# Shaping a nanobody against the copper chaperone CopZ

Target, CopZ from Bacillaceae: MKETLKVEGMTCSCCVGKVEKSINQLDGVSSIKIDVDHKEVQVSFNKETVSLGQIKEKIEEEGYKVI

Starting nanobody: QVQLVESGGGLVQPGGSLRLSCAASGFTFSVYAMGWYRQAPGKQRELVARFDSYGRTDYADSVKGRFTISGDNAKNTVYLQMNSLKPEDTAVYYCNAEEVDRSPRMLYVYYWGQGTQVTVSS

Co-folded model of the target and the binder:
Amino acid sequence: MKETLKVEGMTCSCCVGKVEKSINQLDGVSSIKIDVDHKEVQVSFNKETVSLGQIKEKIEEEGYKVI
Amino acid sequence: QVQLVESGGGLVQPGGSLRLSCAASGFTFSVYAMGWYRQAPGKQRELVARFDSYGRTDYADSVKGRFTISGDNAKNTVYLQMNSLKPEDTAVYYCNAEEVDRSPRMLYVYYWGQGTQVTVSS
């Protein structure tokens, strides 16, 4: 399953690392595509193992807002 | 579409060896780094070994001297030679790849395979 999230607050390459690291702790995520200029995070995941809500929670725990 | 397929896992006795392989396909941008992560039940996923496009390698302290990462550019394949295996090496091992497109925009893409089980037990 592939979903694109709009994420406010990602302004630099260090933010990319934090977002990636938080999401990769979840089992079932196969890819993460981070577009800093468009403030988008696209995730591919197995919806039987992880939910979009869990992914959103990880991003928000790092201090970014998911719209 | 990028695919990473791991193979080579299995059951091995302490002190044994395994060689993991990861076949990769479908990259659109430049591959900046490839590597291996592992995750034991109830634990966080951790870096095991990573190499980048400049030939630099990075290993977890717990595997230094025992594991060797290598690559075959002609086949888009990365290998992890695991020697002197210990019970604490038991985990699911994931191949990882990183793509970067820095021009005209900052686009970072991270991929993981489905994982291959490595079990070290007598």
């Amino acid at each position: 399953m592939k979903e694109t999230l709009k994420v406010e607050g990602m302004t630099c390459s260090c933010c990319v690392g934090k977002v990636e690291k938080s999401i990769n702790q979840l089992d079932g995520v196969s890819s993460i595509k981070i577009d800093v200029d468009h403030k988008e995070v696209q995730v591919s995941f197995n919806k039987e193992t992880v939910s979009l809500g869990q992914i959103k929670e990880k991003i928000e725990e790092e201090g970014y807002k998911v719209i | 579409q990028v695919q990473l397929v791991e193979s080579g896992g299995g059951l091995v006795q302490p002190g044994g060896s395994l060689r993991l392989s990861c076949a990769a396909s479908g990259f659109t941008f430049s591959v900046y780094a490839m590597g291996w992560y592992r995750q034991a039940p109830g634990k966080q996923r951790e870096l095991v070994a990573r190499f980048d496009s400049y030939g630099r390698t990075d290993y977890a302290d717990s595997v230094k001297g025992r594991f060797t990462i290598s690559g075959d550019n002609a086949k888009n394949t990365v290998y992890l030679q695991m020697n002197s295996l210990k019970p604490e090496d038991t985990a699911v091992y994931y191949c990882n790849a990183e793509e970067v497109d820095r021009s005209p925009r900052m686009l970072y893409v991270y991929y993981w395979g489905q994982g291959t089980q490595v079990t070290v037990s007598s």

Residues are numbered sequentially along each chain, without an antibody numbering scheme. The site on CopZ centres on a strand running from S30 to D35, flanked by helical residues S13, V16, E20, N24, Q25, V36 and D37 and loop residues D27 and V29. The nanobody lays its third binding loop, CDR3, along this strand. Its M106, Y108, Y110 and framework W112 form backbone hydrogen bonds with CopZ's V36, I34, I32 and S30, respectively.

All structures and outcomes here are computed predictions, plausible but untested by experiment. Each mutant is made from, and compared with, the best design so far, called the template.

## CDR3 along the target strand

Does R105→G give CopZ a stronger partner? In the template, this CDR3 arginine forms a salt bridge with target D35 and a hydrogen bond with target H38. The prediction is no, an equivalent one. Glycine makes no lasting contact, which suggests that those polar bonds earn little more than the cost of displacing water. The template stays.

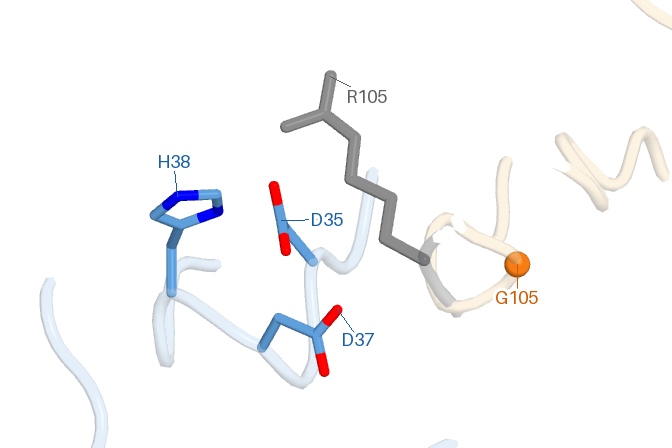
R105→G beside target D35, D37 and H38, with the old side chain gray, the new one orange and target residues blue. Each close-up shows one of several predicted models, with close polar atoms joined by dashes; the text follows the consensus of the predictions, so the two can differ.

Is binding tighter or looser after L107→D, which replaces a CDR3 leucine resting on target K33 and D35? Looser, the model predicts, and the leucine stays. The mutant cannot be placed reliably, so its contacts are unknown. Aspartate might pair with the target's K33, but repulsion from D35 and the loss of nonpolar surface may outweigh that.

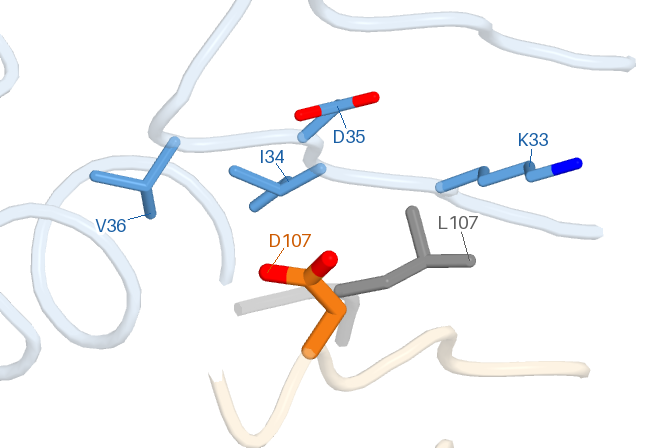
L107→D laid onto the template's pose, near target K33, I34, D35 and V36.

Is the V109→Q mutant, altered where CDR3 touches target K33, a poorer binder? No, it is predicted to be equivalent, and is not adopted. Glutamine still lies against K33, although framework Q44 loses its contact with target Q25. The position apparently tolerates a longer, neutral polar side chain.

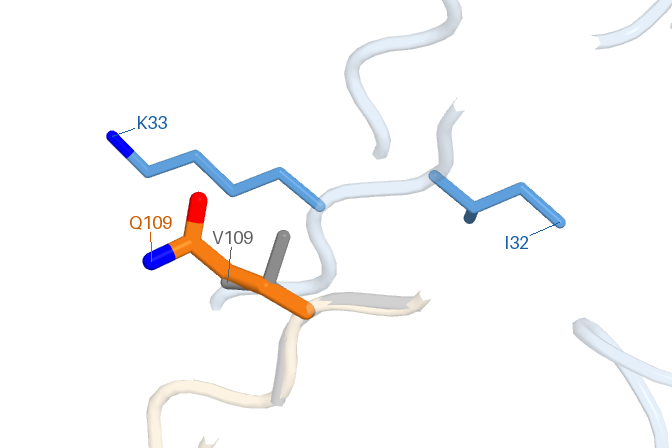
V109→Q beside target I32 and K33.

Is L107→Q, at the leucine lying on target K33 and D35, a help, a hindrance or neither? Neither, really, for predicted binding, so the template stands. Glutamine keeps both contacts, though binder M106 loses its backbone hydrogen bond to target V36. Being longer than aspartate and uncharged, glutamine probably covers this surface much as leucine does.

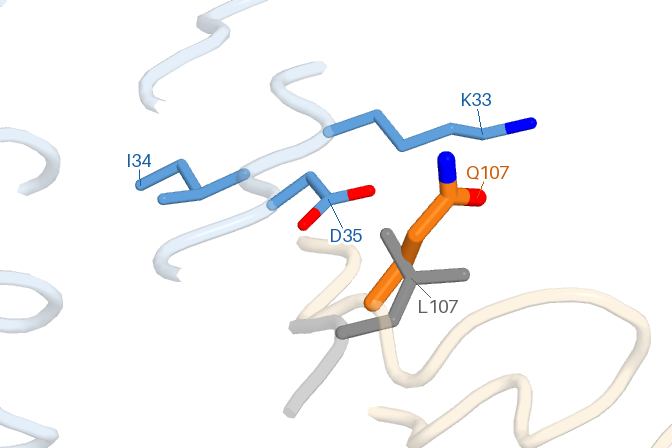
L107→Q beside target K33, I34 and D35.

## Where the strand meets the helices

Could Y110→F weaken the interaction, given that this CDR3 tyrosine sits against target V16, E20 and I32? Unlikely; it is predicted to strengthen it, and the mutant becomes the template. Phenylalanine keeps the same neighbours and the backbone bond to I32, so the contacts alone do not explain the gain. Perhaps the ring settles more easily without a hydroxyl to bury.

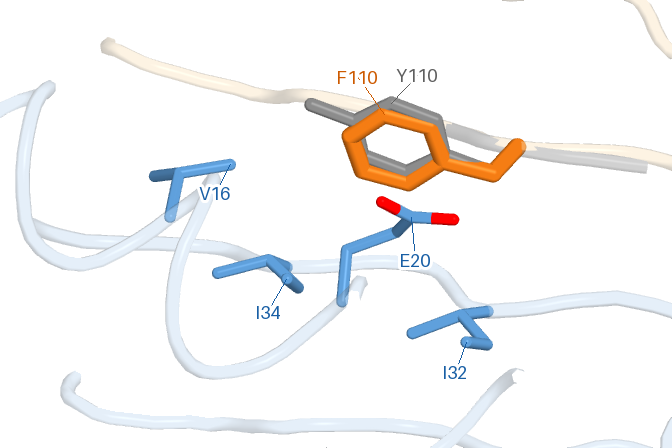
Y110→F among target V16, E20, I32 and I34.

How would Y111→S, which removes a CDR3 ring lying on target S31, change the interaction? It would weaken it, according to the model, and the template keeps its tyrosine. No dependable bound arrangement emerges. In this template, the ring may help hold the loop against the strand.

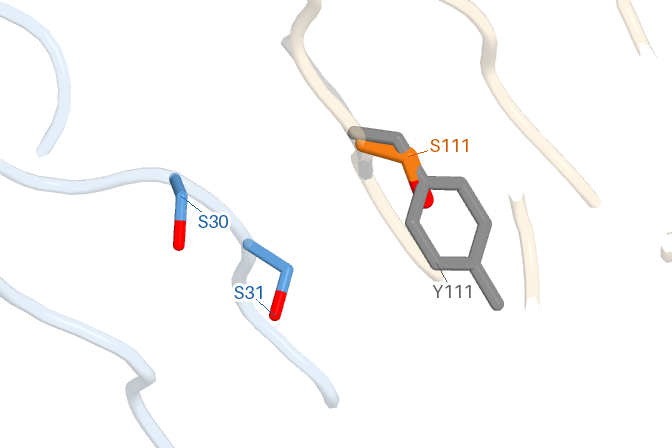
Y111→S laid onto the template's pose, near target S30 and S31.

Does Y108→F make a stronger partner for CopZ, where the CDR3 tyrosine touches target V16 and V36? No, the computed result is an equivalent one, and Y108 stays. Phenylalanine preserves those contacts and the backbone bond to target I34, and also reaches target S13. The hydroxyl seems to matter little here.

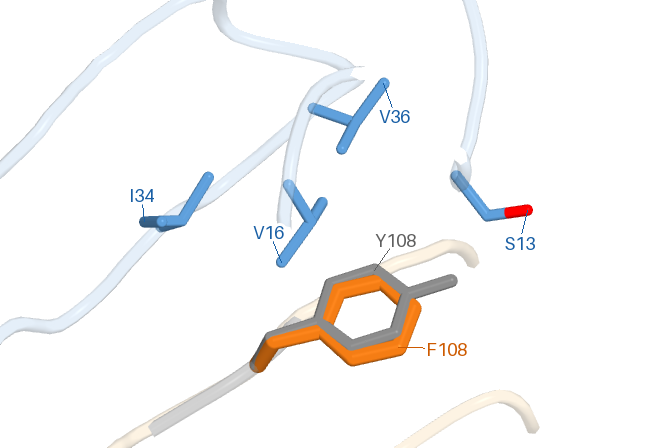
Y108→F among target S13, V16, I34 and V36.

Is binding tighter or looser with L107→Y and F110→H together? The leucine rests on target K33 and D35, the phenylalanine on target V16, E20 and I32. Far looser, by prediction, and both mutations are dropped. The model finds no convincing placement. A polar histidine may suit the nonpolar V16 and I32 poorly, but the bulky tyrosine could also be responsible.

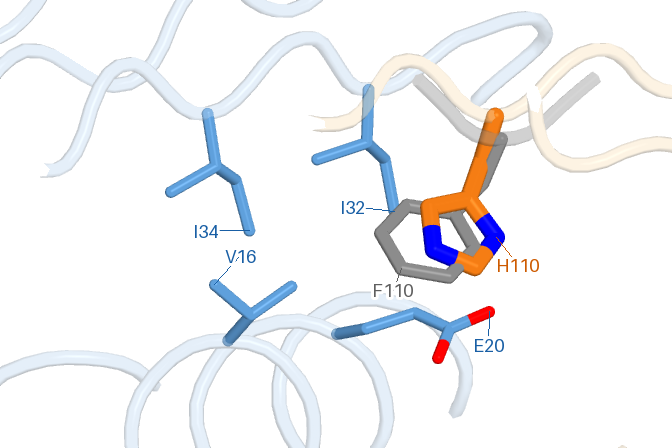
F110→H among target V16, E20, I32 and I34.

Is a mutant with V109→D and F110→R a poorer binder? These replace the valine on target K33 and the ring on target V16, E20 and I32. Yes, it is predicted to be far poorer, and is discarded. Its position on CopZ is uncertain. Although K33 and E20 offer opposite charges, pairing with them may not repay the lost nonpolar packing. Neither mutation can be blamed alone.

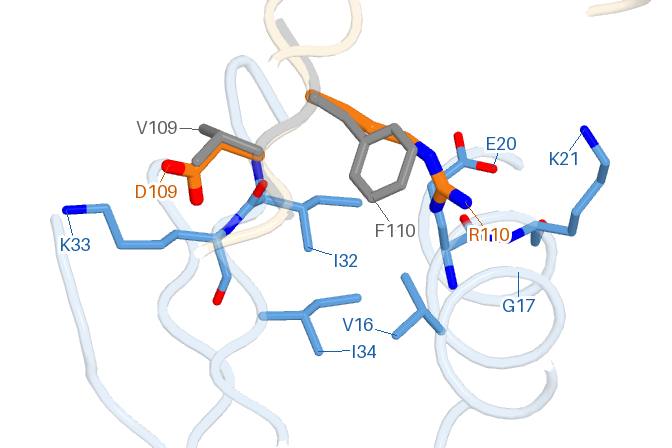
V109→D and F110→R laid onto the template's pose, near target V16, E20, I32 and K33.

What is the verdict on M106→G: help, hindrance or neither? This CDR3 methionine touches target S13 and V36, and its backbone bonds to target V36 and D37. Neither, really, in the prediction, and the template is unchanged. Glycine only grazes the target from I34 to D37, suggesting that close contact at this end of the loop is dispensable.

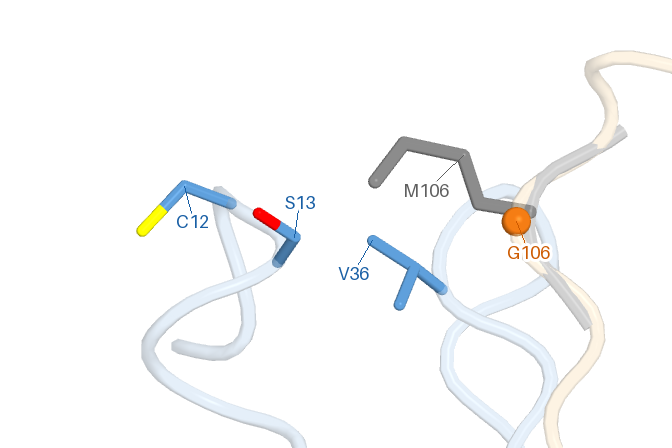
M106→G near target C12, S13 and V36.

Could F110→I weaken the interaction by replacing the ring against target V16, E20 and I32? Yes, a large weakening is predicted, so F110 stays. The mutant has no trustworthy binding geometry. Hydrophobicity alone seems insufficient: the shorter, branched isoleucine probably cannot cover this patch as a flat ring does.

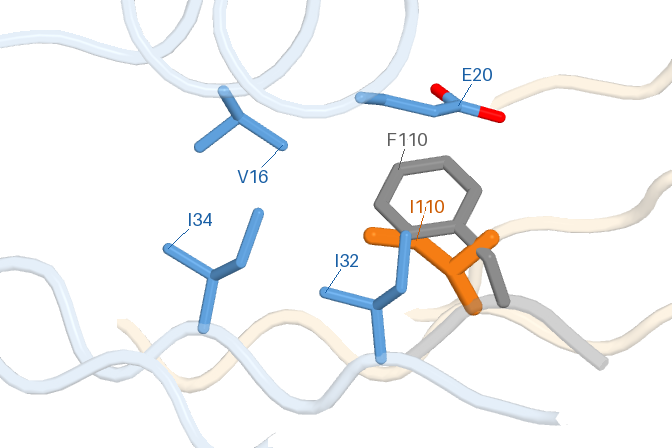
F110→I among target V16, E20, I32 and I34.

## CDR3 on and off the contact surface

How would R105→H, at the arginine salt-bridged to target D35, change the interaction? It likely would not, the model indicates, and the mutation is set aside. Histidine just brushes target D37, and binder M106 loses its backbone bond to that residue. As with glycine at 105, the salt bridge appears expendable.

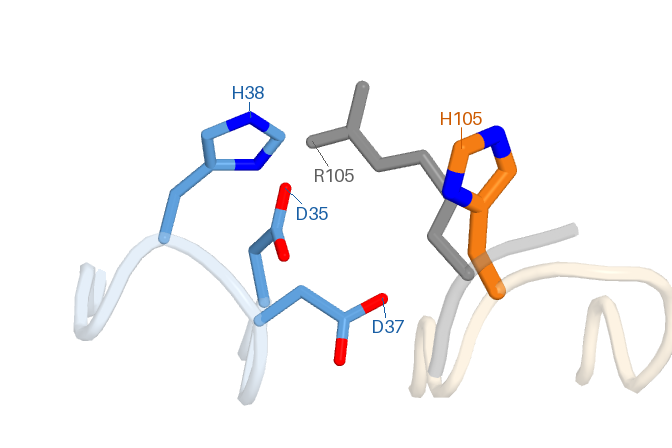
R105→H beside target D35, D37 and H38.

Does E98→N, at a CDR3 glutamate with no lasting target contact, give CopZ a stronger partner? Yes, a far stronger one by prediction, and it becomes the template. Asparagine makes no stable contact either. However, framework R45 gains hydrogen bonds to target N24 and the backbone of target V29, while binder M106 loses its backbone bond to target D37. The effect looks indirect: removing a negative charge may free R45 or ease repulsion from CopZ's acidic residues.

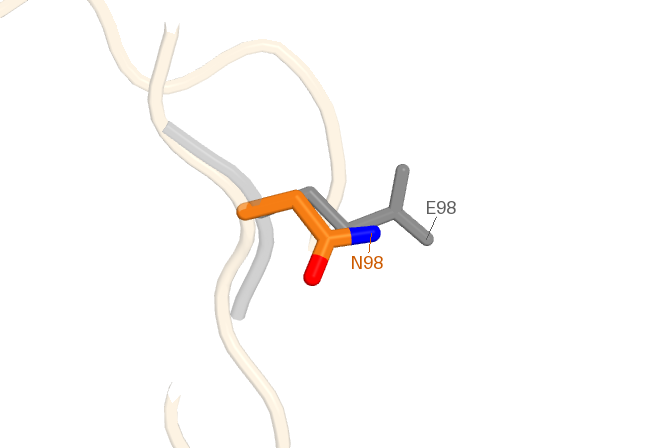
E98→N, with no target residue near enough to draw.

Tighter or looser binding after F110→D, at the ring covering target V16, E20 and I32? Much looser is the prediction, and the template stands. No credible complex emerges. Aspartate probably both strips away the ring's packing and brings a negative charge close to the target's E20.

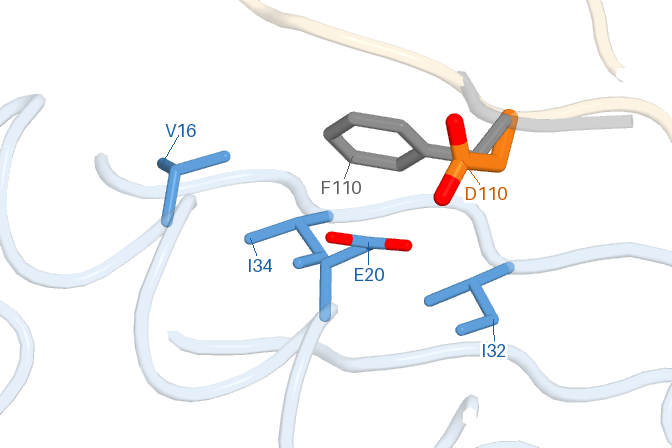
F110→D laid onto the template's pose, among target V16, E20, I32 and I34.

Is the mutant combining L107→S and V109→T a poorer binder? Both original residues touch target K33, and the leucine also touches target D35. Yes, it is modelled as poorer and is not kept. Threonine still meets K33, but serine retains only D35, and binder M106 loses its packing and backbone bond with target V36. Shortening 107 may loosen this stretch, though the mutations are not tested separately.

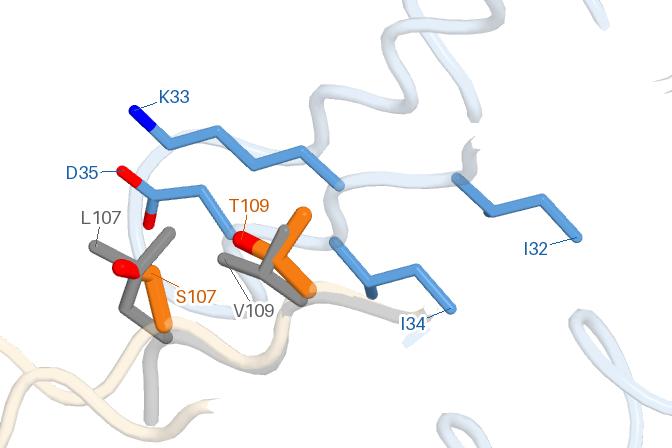
L107→S and V109→T beside target I32, K33, I34 and D35.

Is Y111→S a help, a hindrance or neither on the present template, where the tyrosine still lies on target S31? Neither, really, for predicted binding, and it is not adopted. Serine only skims target S30 and S31. Binder F110 gains a backbone hydrogen bond to S31 and binder W112 settles against S30, while framework R45 loses its bond to target N24. With N98 present, the interface may depend less on this ring than before.

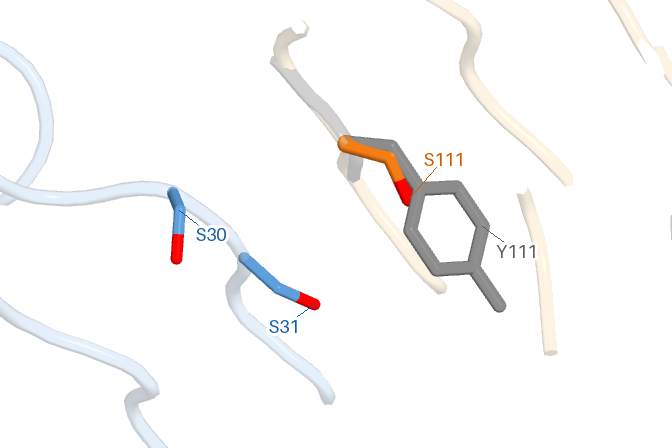
Y111→S beside target S30 and S31.

Could V100→T, at a CDR3 valine without persistent target contact, weaken the interaction? Unlikely; it is expected to strengthen it, and this mutant becomes the template. Threonine also forms no lasting contact, so the interface offers no explanation. Its similar shape and added hydroxyl might favor the loop's bound conformation.

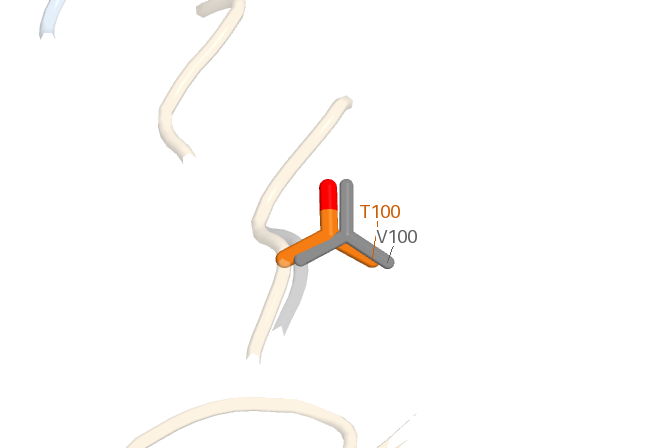
V100→T, with no target residue near enough to draw.

How would R102→E, a charge reversal at a CDR3 position with no regular target partner, change the interaction? It likely would not, by the model's account, and the template stays. Glutamate finds no partner either, which may be why the reversal alone matters little.

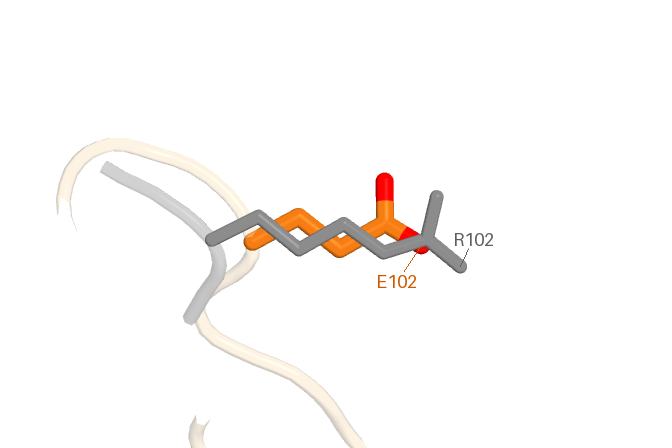
R102→E, with no target residue near enough to draw.

Do R102→E and Y111→S together give CopZ a stronger partner? The arginine has no lasting contact, and the tyrosine rests on target S31. Yes, a stronger one is predicted, and both mutations are kept. Glutamate remains unengaged, serine lightly brushes target S30 and S31, and binder M106 loses a contact with target C12. These changes do not explain the gain. Neither mutation helps singly where tested, so they may cooperate, although Y111→S is never tried alone with T100 present.

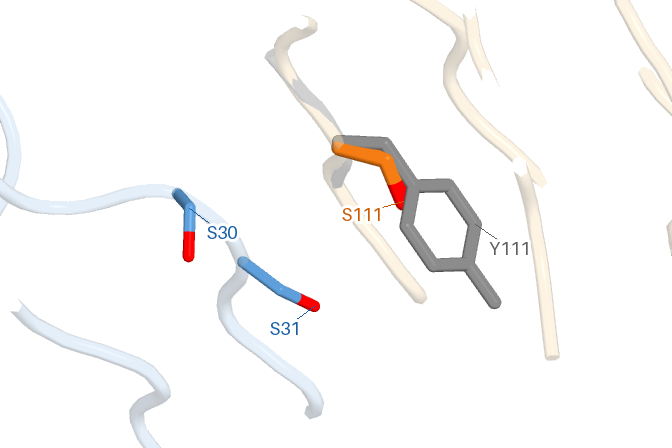
Y111→S near target S30 and S31.

## The whole interface

The best design carries E98→N, V100→T, R102→E, Y110→F and Y111→S. It is predicted to bind far better than the starting nanobody, and its interface is modelled with confidence.

Its sequence: QVQLVESGGGLVQPGGSLRLSCAASGFTFSVYAMGWYRQAPGKQRELVARFDSYGRTDYADSVKGRFTISGDNAKNTVYLQMNSLKPEDTAVYYCNANETDESPRMLYVFSWGQGTQVTVSS

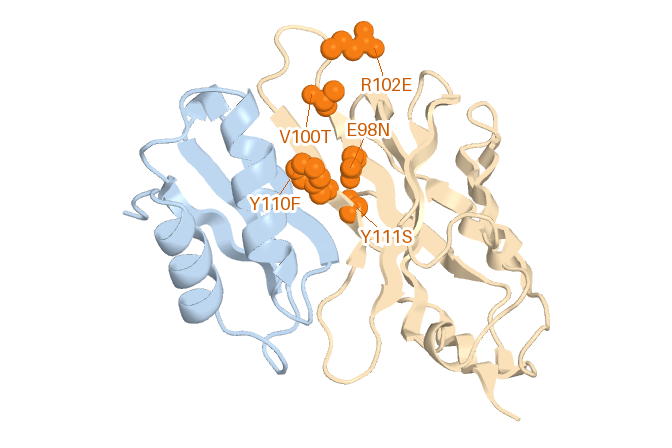
The final complex, with CopZ pale blue, the nanobody pale orange and the mutated side chains as orange spheres.

The predictions favor a binder that pairs its backbone with CopZ's strand through positions 106, 108, 110 and 112. Framework contacts support this pairing, with Q39 on target D27, Q44 on target Q25, and R45 on target N24 and V29. Binder W112 spans helix and strand, though it is never varied.

The clearest preference is for phenylalanine at 110, over target V16, E20 and I32. Tyrosine does less well, isoleucine and aspartate do far worse, and so do the double mutants containing histidine or arginine there. Position 108 accepts tyrosine or phenylalanine. Along target K33, leucine or glutamine suits 107 and valine or glutamine suits 109, while aspartate at 107 and the S107 and T109 pair are best avoided. The side chains at 105 and 106 appear dispensable.

Away from direct contact, the predictions favor asparagine over glutamate at 98 and threonine over valine at 100. Serine at 111 depends on context: it lowers predicted binding in an early template, and is favored only in the company of N98, T100 and E102.